User: The target is a DUF4313 domain-containing protein from Bacteroidales, and the binder is a nanobody.

Target: MIMAKKVIKVGGCKFILLRWRDKWVFPLISYYLSGKDSPIYFALFSWNLKEGKFVRETTVTINFPKKPRGFCCQFVDTQNNGSSIIDWLVDNGFGLETKRSVTSGLTSYPEFYFVGGVNFHKYRRFCDDHPEISKFLRI

Starting nanobody: QLQLVESGGGLVQAGGSLRLSCTASGSTSSMGWFRQGPGKEREFVASISSDGSRTYYVDSVKGRFTISRDNAKNTLYLQMNSLKSEDTAVYYCAATAASKDEGTLLWGKGTRVTVSS

Backbone model:
């Protein structure tokens, strides 16, 4: 299956966008500042032409600083994104679902292993190498 | 746009101390320090919550480094004691804006720390 891709150039950087639902999104990979071992932050952004900014469409991960996580794992916010976000992550090469989850209140959040994903490493390296991406985010 | 400016880096002997500062041009939520050593990936060092009540450290600096903040001055600090050669790196200030997006980090340009044996 050929994954749909689109390239845009912003500020001298080539951003490789992926298809998510009916939108072109850039996977921003970063870190939560609370919790042990640099918890992975993963969000999807779309380019707003009128503003010249990336606008956050959704945050894929959810962080529980005091709950244990597996090495290089993070919890996925299936409450706000639906369980189809797990399928999207797997299909786009971001990793593998684990059999673990965390419960917060009445809601269970599945754990996802990102380091097994080829595209995870590609986008993480891109984001690490280009901290100037923050200039193009709507804040 | 929120801007972060680090200062306080320099050359220091092993066992010595340095204090890094990072001044933000506006209000921030959580703030933290990362570092990138020669030939290494960027790694987390320490972070502090918006009100200063919670701190986190990577194990290799725990007990030697202290993160703190002065919200009246929009300034983040890292007191680094008992420095080792493996602490040699460019240190980057990171922050979330006062908005709700905890993981969309804004970065400073970095300040260079060299620890000589």
């Amino acid at each position: 299956m050929i994954m749909a891709k689109k390239v845009i150039k912003v500020g001298g950087c080539k951003f490789i966008l992926l298809r998510w639902r009916d939108k072109w999104v850039f996977p921003l990979i970063s870190y939560y500042l609370s919790g042990k071992d640099s918890p992975i932050y993963f969000a999807l952004f779309s380019w707003n032409l009128k503003e010249g900014k990336f606008v956050r469409e959704t945050t894929v991960t959810i962080n529980f600083p005091k709950k244990p996580r597996g090495f290089c794992c993070q919890f996925v916010d299936t409450q706000n994104n639906g369980s189809s976000i797990i399928d999207w992550l797997v299909d786009n090469g971001f990793g593998l679902e684990t059999k673990r989850s965390v419960t917060s209140g009445l809601t269970s959040y599945p754990e996802f292993y990102f380091v097994g994903g080829v595209n995870f490493h590609k986008y993480r390296r891109f984001c690490d190498d280009h901290p100037e991406i923050s200039k193009f985010l709507r804040i | 746009q929120l801007q972060l400016v680090e200062s306080g880096g320099g050359l220091v002997q092993a066992g010595g101390s340095l204090r890094l500062s990072c001044t933000a041009s506006g209000s921030t939520s959580s703030m933290g320090w990362f570092r990138q050593g020669p030939g290494k990936e960027r790694e987390f060092v320490a972070s502090i919550s918006s009100d200063g009540s919670r701190t986190y450290y990577v194990d290799s600096v725990k007990g030697r480094f202290t993160i703190s903040r002065d919200n009246a001055k929009n300034t983040l600090y890292l007191q680094m004691n008992s420095l080792k050669s493996e602490d040699t790196a460019v240190y980057y200030c990171a922050a979330t804006a006062a908005s709700k997006d905890e993981g969309t980090l804004l970065w400073g340009k970095g300040t260079r720390v060299t620890v000589s044996s």

Where do they meet?

Advisor: The site centres on target loop Y32 to S38, neighbouring strand residues Y31, Y41, F45 and R56, and a helical stretch around P131. Binder S30, F34, S47 and L105 gather around target L33, while binder D101 forms a salt bridge with target R56. Numbering is sequential along each chain, not an antibody scheme. All structures and effects on binding here are a model's predictions, not measurements.

User: What happens with S to R at both binder positions 30 and 47?

Advisor: This variant ranks higher and becomes the parent sequence. Both arginines still touch target L33. R47 keeps the hydrogen bond to that residue's backbone, and its longer side chain also meets target S34 and bonds to the backbone of G35. Binder Y56 loses its contacts with those two residues. Neither substitution can take sole credit.

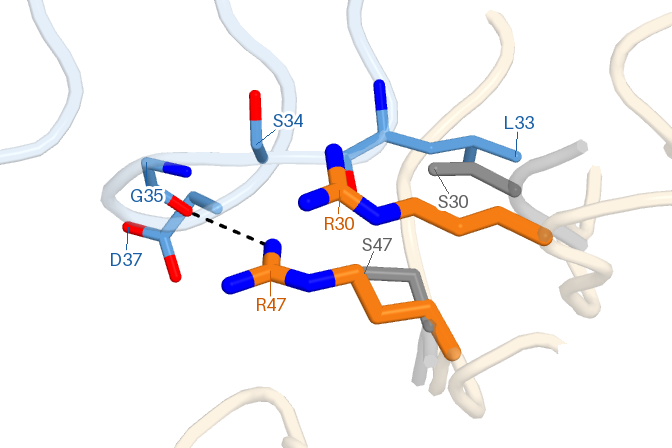
S to R at positions 30 and 47, with old side chains gray, new ones orange, and target L33, S34, G35 and D37 blue. Each close-up shows one of several predicted models, with close polar atoms joined by dashes; some don't hold up in repeat predictions, and the text doesn't count them.

User: And R back to S at position 47?

Advisor: It ranks far lower, so R47 stays. No reliable pose emerges, which suggests that this parent sequence depends on the arginine's reach along the target loop.

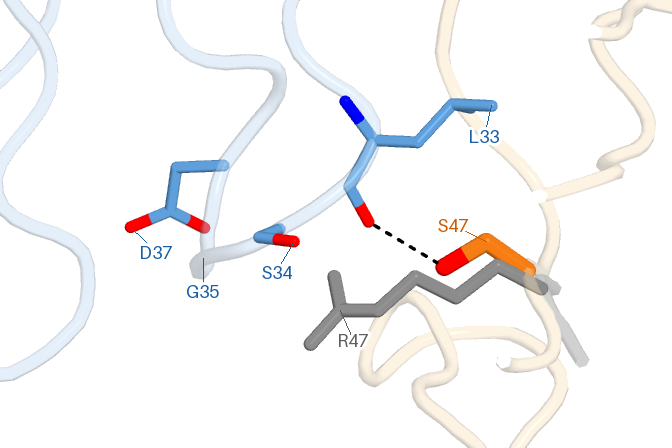
R to S at position 47, beside target L33, S34, G35 and D37.

User: What about G to V at position 103?

Advisor: The variant underperforms badly in silico. Glycine only grazes target S30, Y31, Y32 and Y41, and with valine the binder cannot be placed with confidence. A side chain may crowd this spot or restrict the backbone.

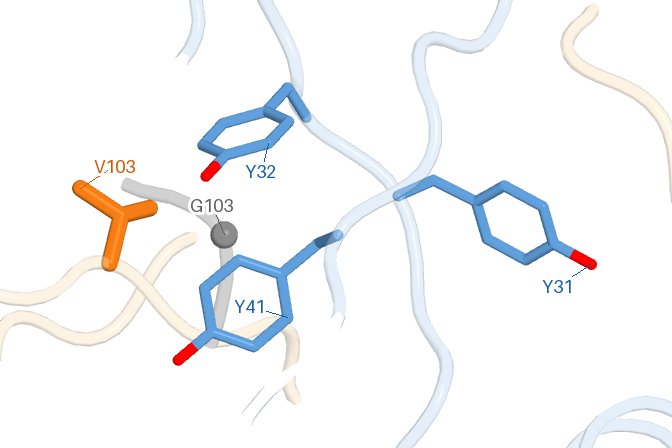
G to V at position 103, laid onto the parent sequence's pose near target Y31, Y32 and Y41.

User: Suppose R to S at position 47 comes with T to I at position 104?

Advisor: That pair is predicted to bind better, and both substitutions carry forward. Threonine hydrogen bonds to target Y41 and R56, whereas isoleucine nestles against Y41, F45 and L137. S47 holds the target's L33 backbone, and binder Y56 regains target S34 and G35. Since the serine substitution alone ranks far lower, the gain points to I104, probably because a nonpolar side chain suits this hydrophobic patch.

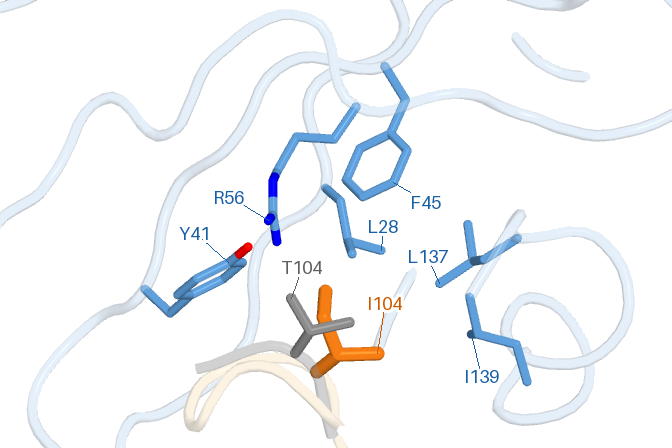
T to I at position 104, among target Y41, F45, R56 and L137.

User: How does R to W at position 54 fare?

Advisor: It is predicted to stabilize the complex greatly, and W54 joins the parent sequence. Arginine sits near target K66, another positive charge, while tryptophan lies against target L33 and S34. The benefit plausibly combines relief from repulsion with a broad ring covering the loop.

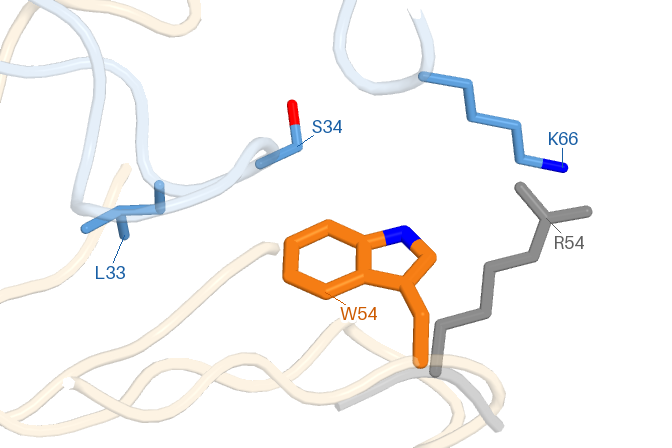
R to W at position 54, with target L33, S34 and K66.

User: What about D to S at position 51 with E to S at position 102?

Advisor: This ranks far lower and is set aside. Position 51 has no steady target contact either way. E102 rests against target Y32, but the shorter serine hardly reaches it. That loss may matter, though an indirect effect from position 51 is also possible.

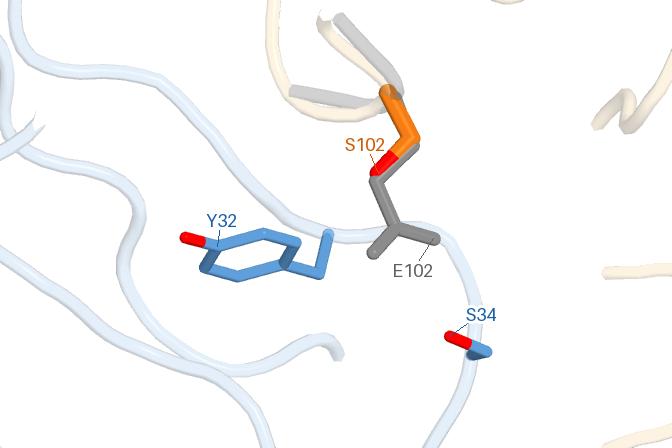
E to S at position 102, near target Y32 and S34.

User: And T to V at position 96?

Advisor: Predicted binding is much worse. Both residues merely brush target L33. Elsewhere, binder W54 loses target S34 and binder Y56 loses target K36, but these small changes do not readily explain so large a drop.

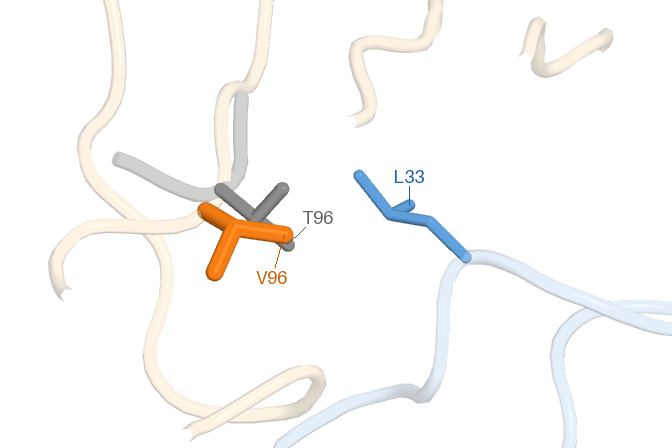
T to V at position 96, beside target L33.

User: What follows from A to I at position 94 plus S to Y at position 99?

Advisor: Together they are predicted to destabilize the complex strongly. Position 94 still only skims target L33, and position 99 has no lasting contact. However, binder F34 loses target L33 and S38, and binder F44 loses target D37. Added bulk may disturb this aromatic face, though neither substitution is isolated.

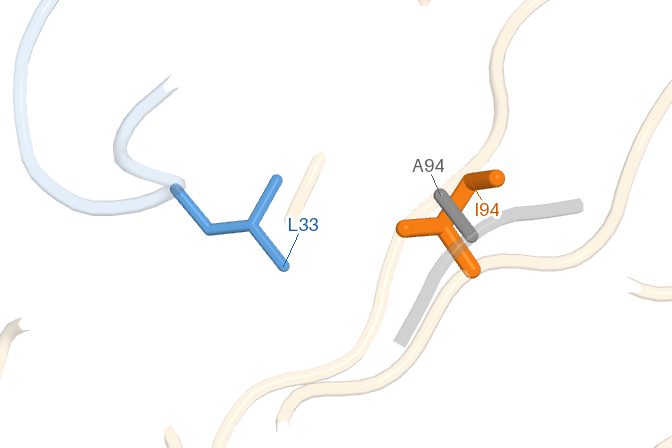
A to I at position 94, next to target L33.

User: How about L to H at position 105?

Advisor: It ranks far below the parent sequence. Leucine sits against target Y31 and L33, whereas histidine hydrogen bonds to target Y41 and touches I139. The new polar bond apparently cannot replace the hydrophobic contact at the centre of the site.

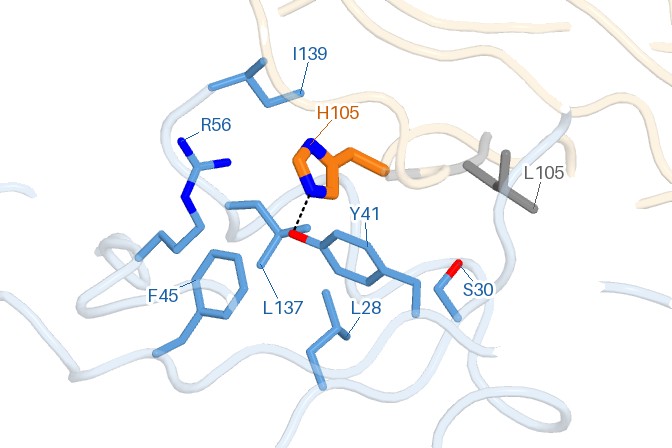
L to H at position 105, with target S30, Y41, F45 and I139.

User: And G to W at position 103?

Advisor: This variant is predicted to bind much worse. In the parent sequence, the glycine backbone hydrogen bonds to target S30. Tryptophan instead contacts target L28, Y32 and Y41, the binder shifts, and its S47 loses the bond to the target's L33 backbone. Taken with valine, this suggests the position needs glycine's small size or flexibility.

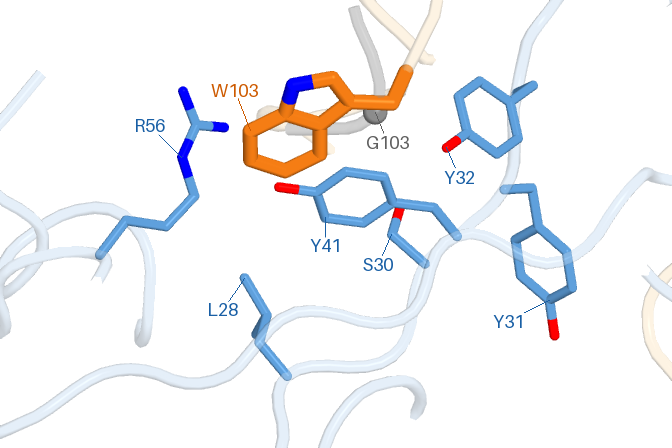
G to W at position 103, among target L28, S30, Y32 and Y41.

User: What about S to G at position 99 with E to S at position 102?

Advisor: In silico, it underperforms by a wide margin. Neither residue at 99 steadily engages the target, and S102 again gives up most of the contact with target Y32. Two poor variants sharing S102 suggest that glutamate matters, although each carries a second substitution.

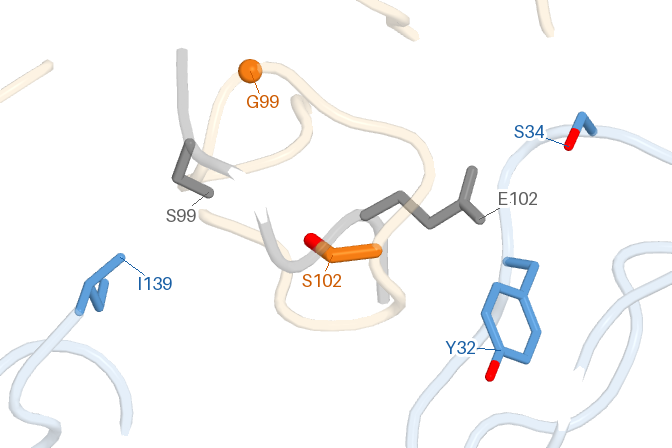
E to S at position 102 and S to G at position 99, with target Y32, S34 and I139.

User: How do Y to V at position 56 and L to Y at position 105 do?

Advisor: They rank far lower. Valine loses the tyrosine's hold on target S34, G35 and K36. Y105 leaves target Y31 and L33 to hydrogen bond with R56 and touch I139, and the pose moves. Both substitutions remove contacts with the central loop, so either could be responsible.

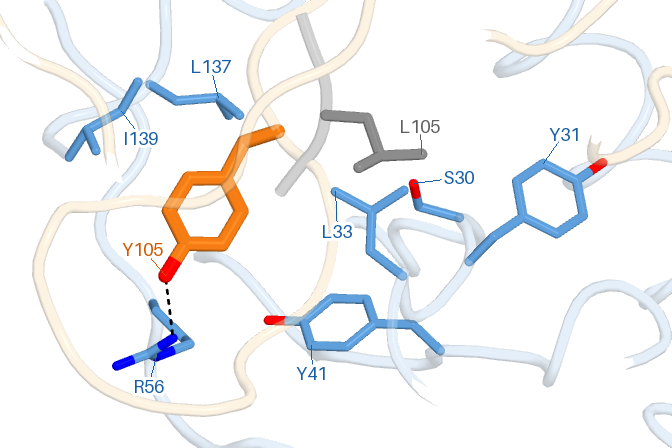
L to Y at position 105, with target Y31, L33, R56 and I139.

User: And G to Y at position 32 with L to I at position 105?

Advisor: The complex is predicted to be greatly destabilized, with no dependable pose to inspect. In the parent sequence, G32 lightly touches target L33, and L105 covers target Y31 and L33. Tyrosine might crowd that space, or isoleucine's branching might fit poorly.

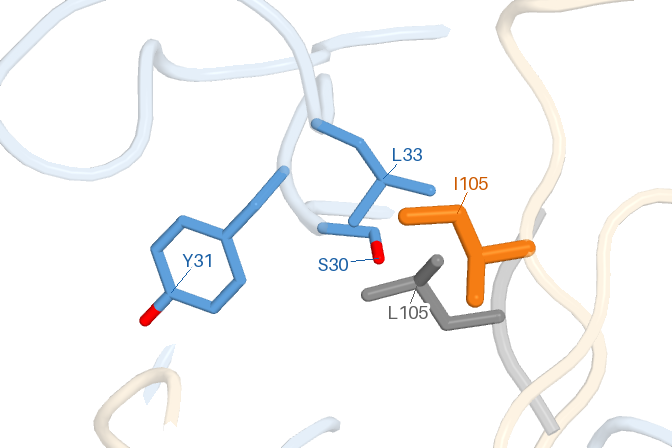
L to I at position 105, near target S30, Y31 and L33.

User: What about E to Q at position 102 with I to W at position 104?

Advisor: This variant heavily underperforms in silico. Tryptophan keeps isoleucine's partners and adds target L28 and I139. Yet glutamine loses target Y32, and binder G103 loses its backbone bond to target S30. The large ring may displace the binder loop, but its effect cannot be separated from glutamine's.

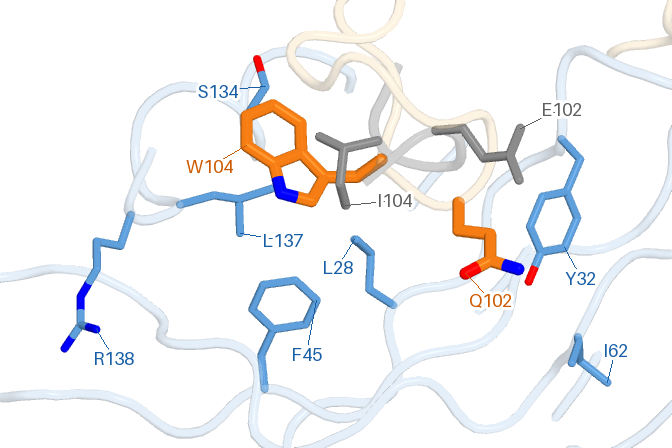
I to W at position 104 and E to Q at position 102, with target L28, Y32, F45 and L137.

User: And M to L at position 31 with I to F at position 104?

Advisor: Much worse binding is predicted, so the parent sequence stands. Position 31 stays at the fringe of target L33. Phenylalanine touches target L137 and I139 but loses Y41 and F45. A rigid ring may fit this patch less well than isoleucine, though L31 could contribute.

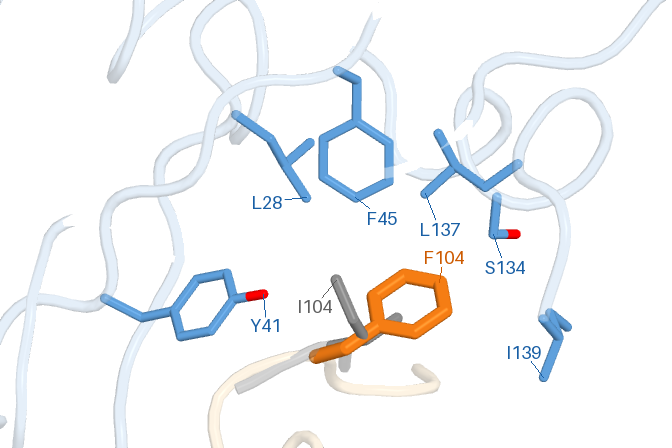
I to F at position 104, among target Y41, F45, L137 and I139.

User: Which design ranks highest overall?

Advisor: It carries S to R at position 30, R to W at position 54 and T to I at position 104. It ranks far above the start, and its interface is confidently predicted.

Its sequence: QLQLVESGGGLVQAGGSLRLSCTASGSTSRMGWFRQGPGKEREFVASISSDGSWTYYVDSVKGRFTISRDNAKNTLYLQMNSLKSEDTAVYYCAATAASKDEGILLWGKGTRVTVSS

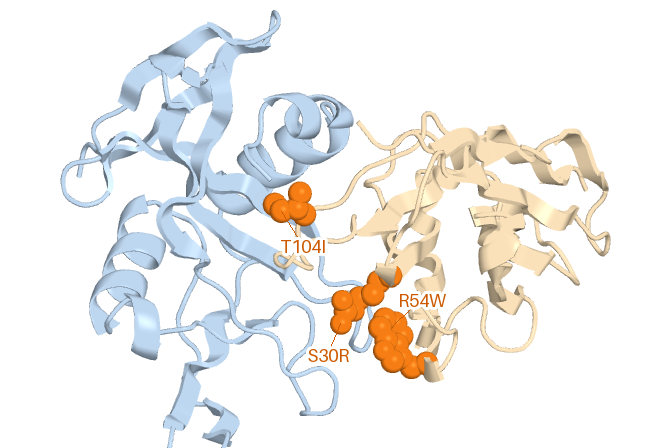
The whole final complex, with the target pale blue, the binder pale orange and side chains that differ from the start as orange spheres.

User: What does this target want from a binder?

Advisor: The predictions favor hydrophobic cover around target L33 from binder F34, W54 and L105, with S47 bonding to the loop's backbone and Y56 lying along it. They prefer tryptophan to a positive charge at position 54, and isoleucine at 104 against target Y41, F45 and L137. Glycine is favored at 103, and probably glutamate at 102. Salt bridges from binder E41, D59 and D101 to target R125, K36 and R56, respectively, complete the modelled interface, though no variant substitutes them.

The predictions argue against bulk at 103, histidine at 105 and valine at 96. Less certainly, since the evidence comes from paired substitutions, they disfavor aromatic rings at 104, larger residues at 32 or 94, and a shorter one at 56. New contacts appear to be a poor trade when they loosen the hold on target Y31 to S34.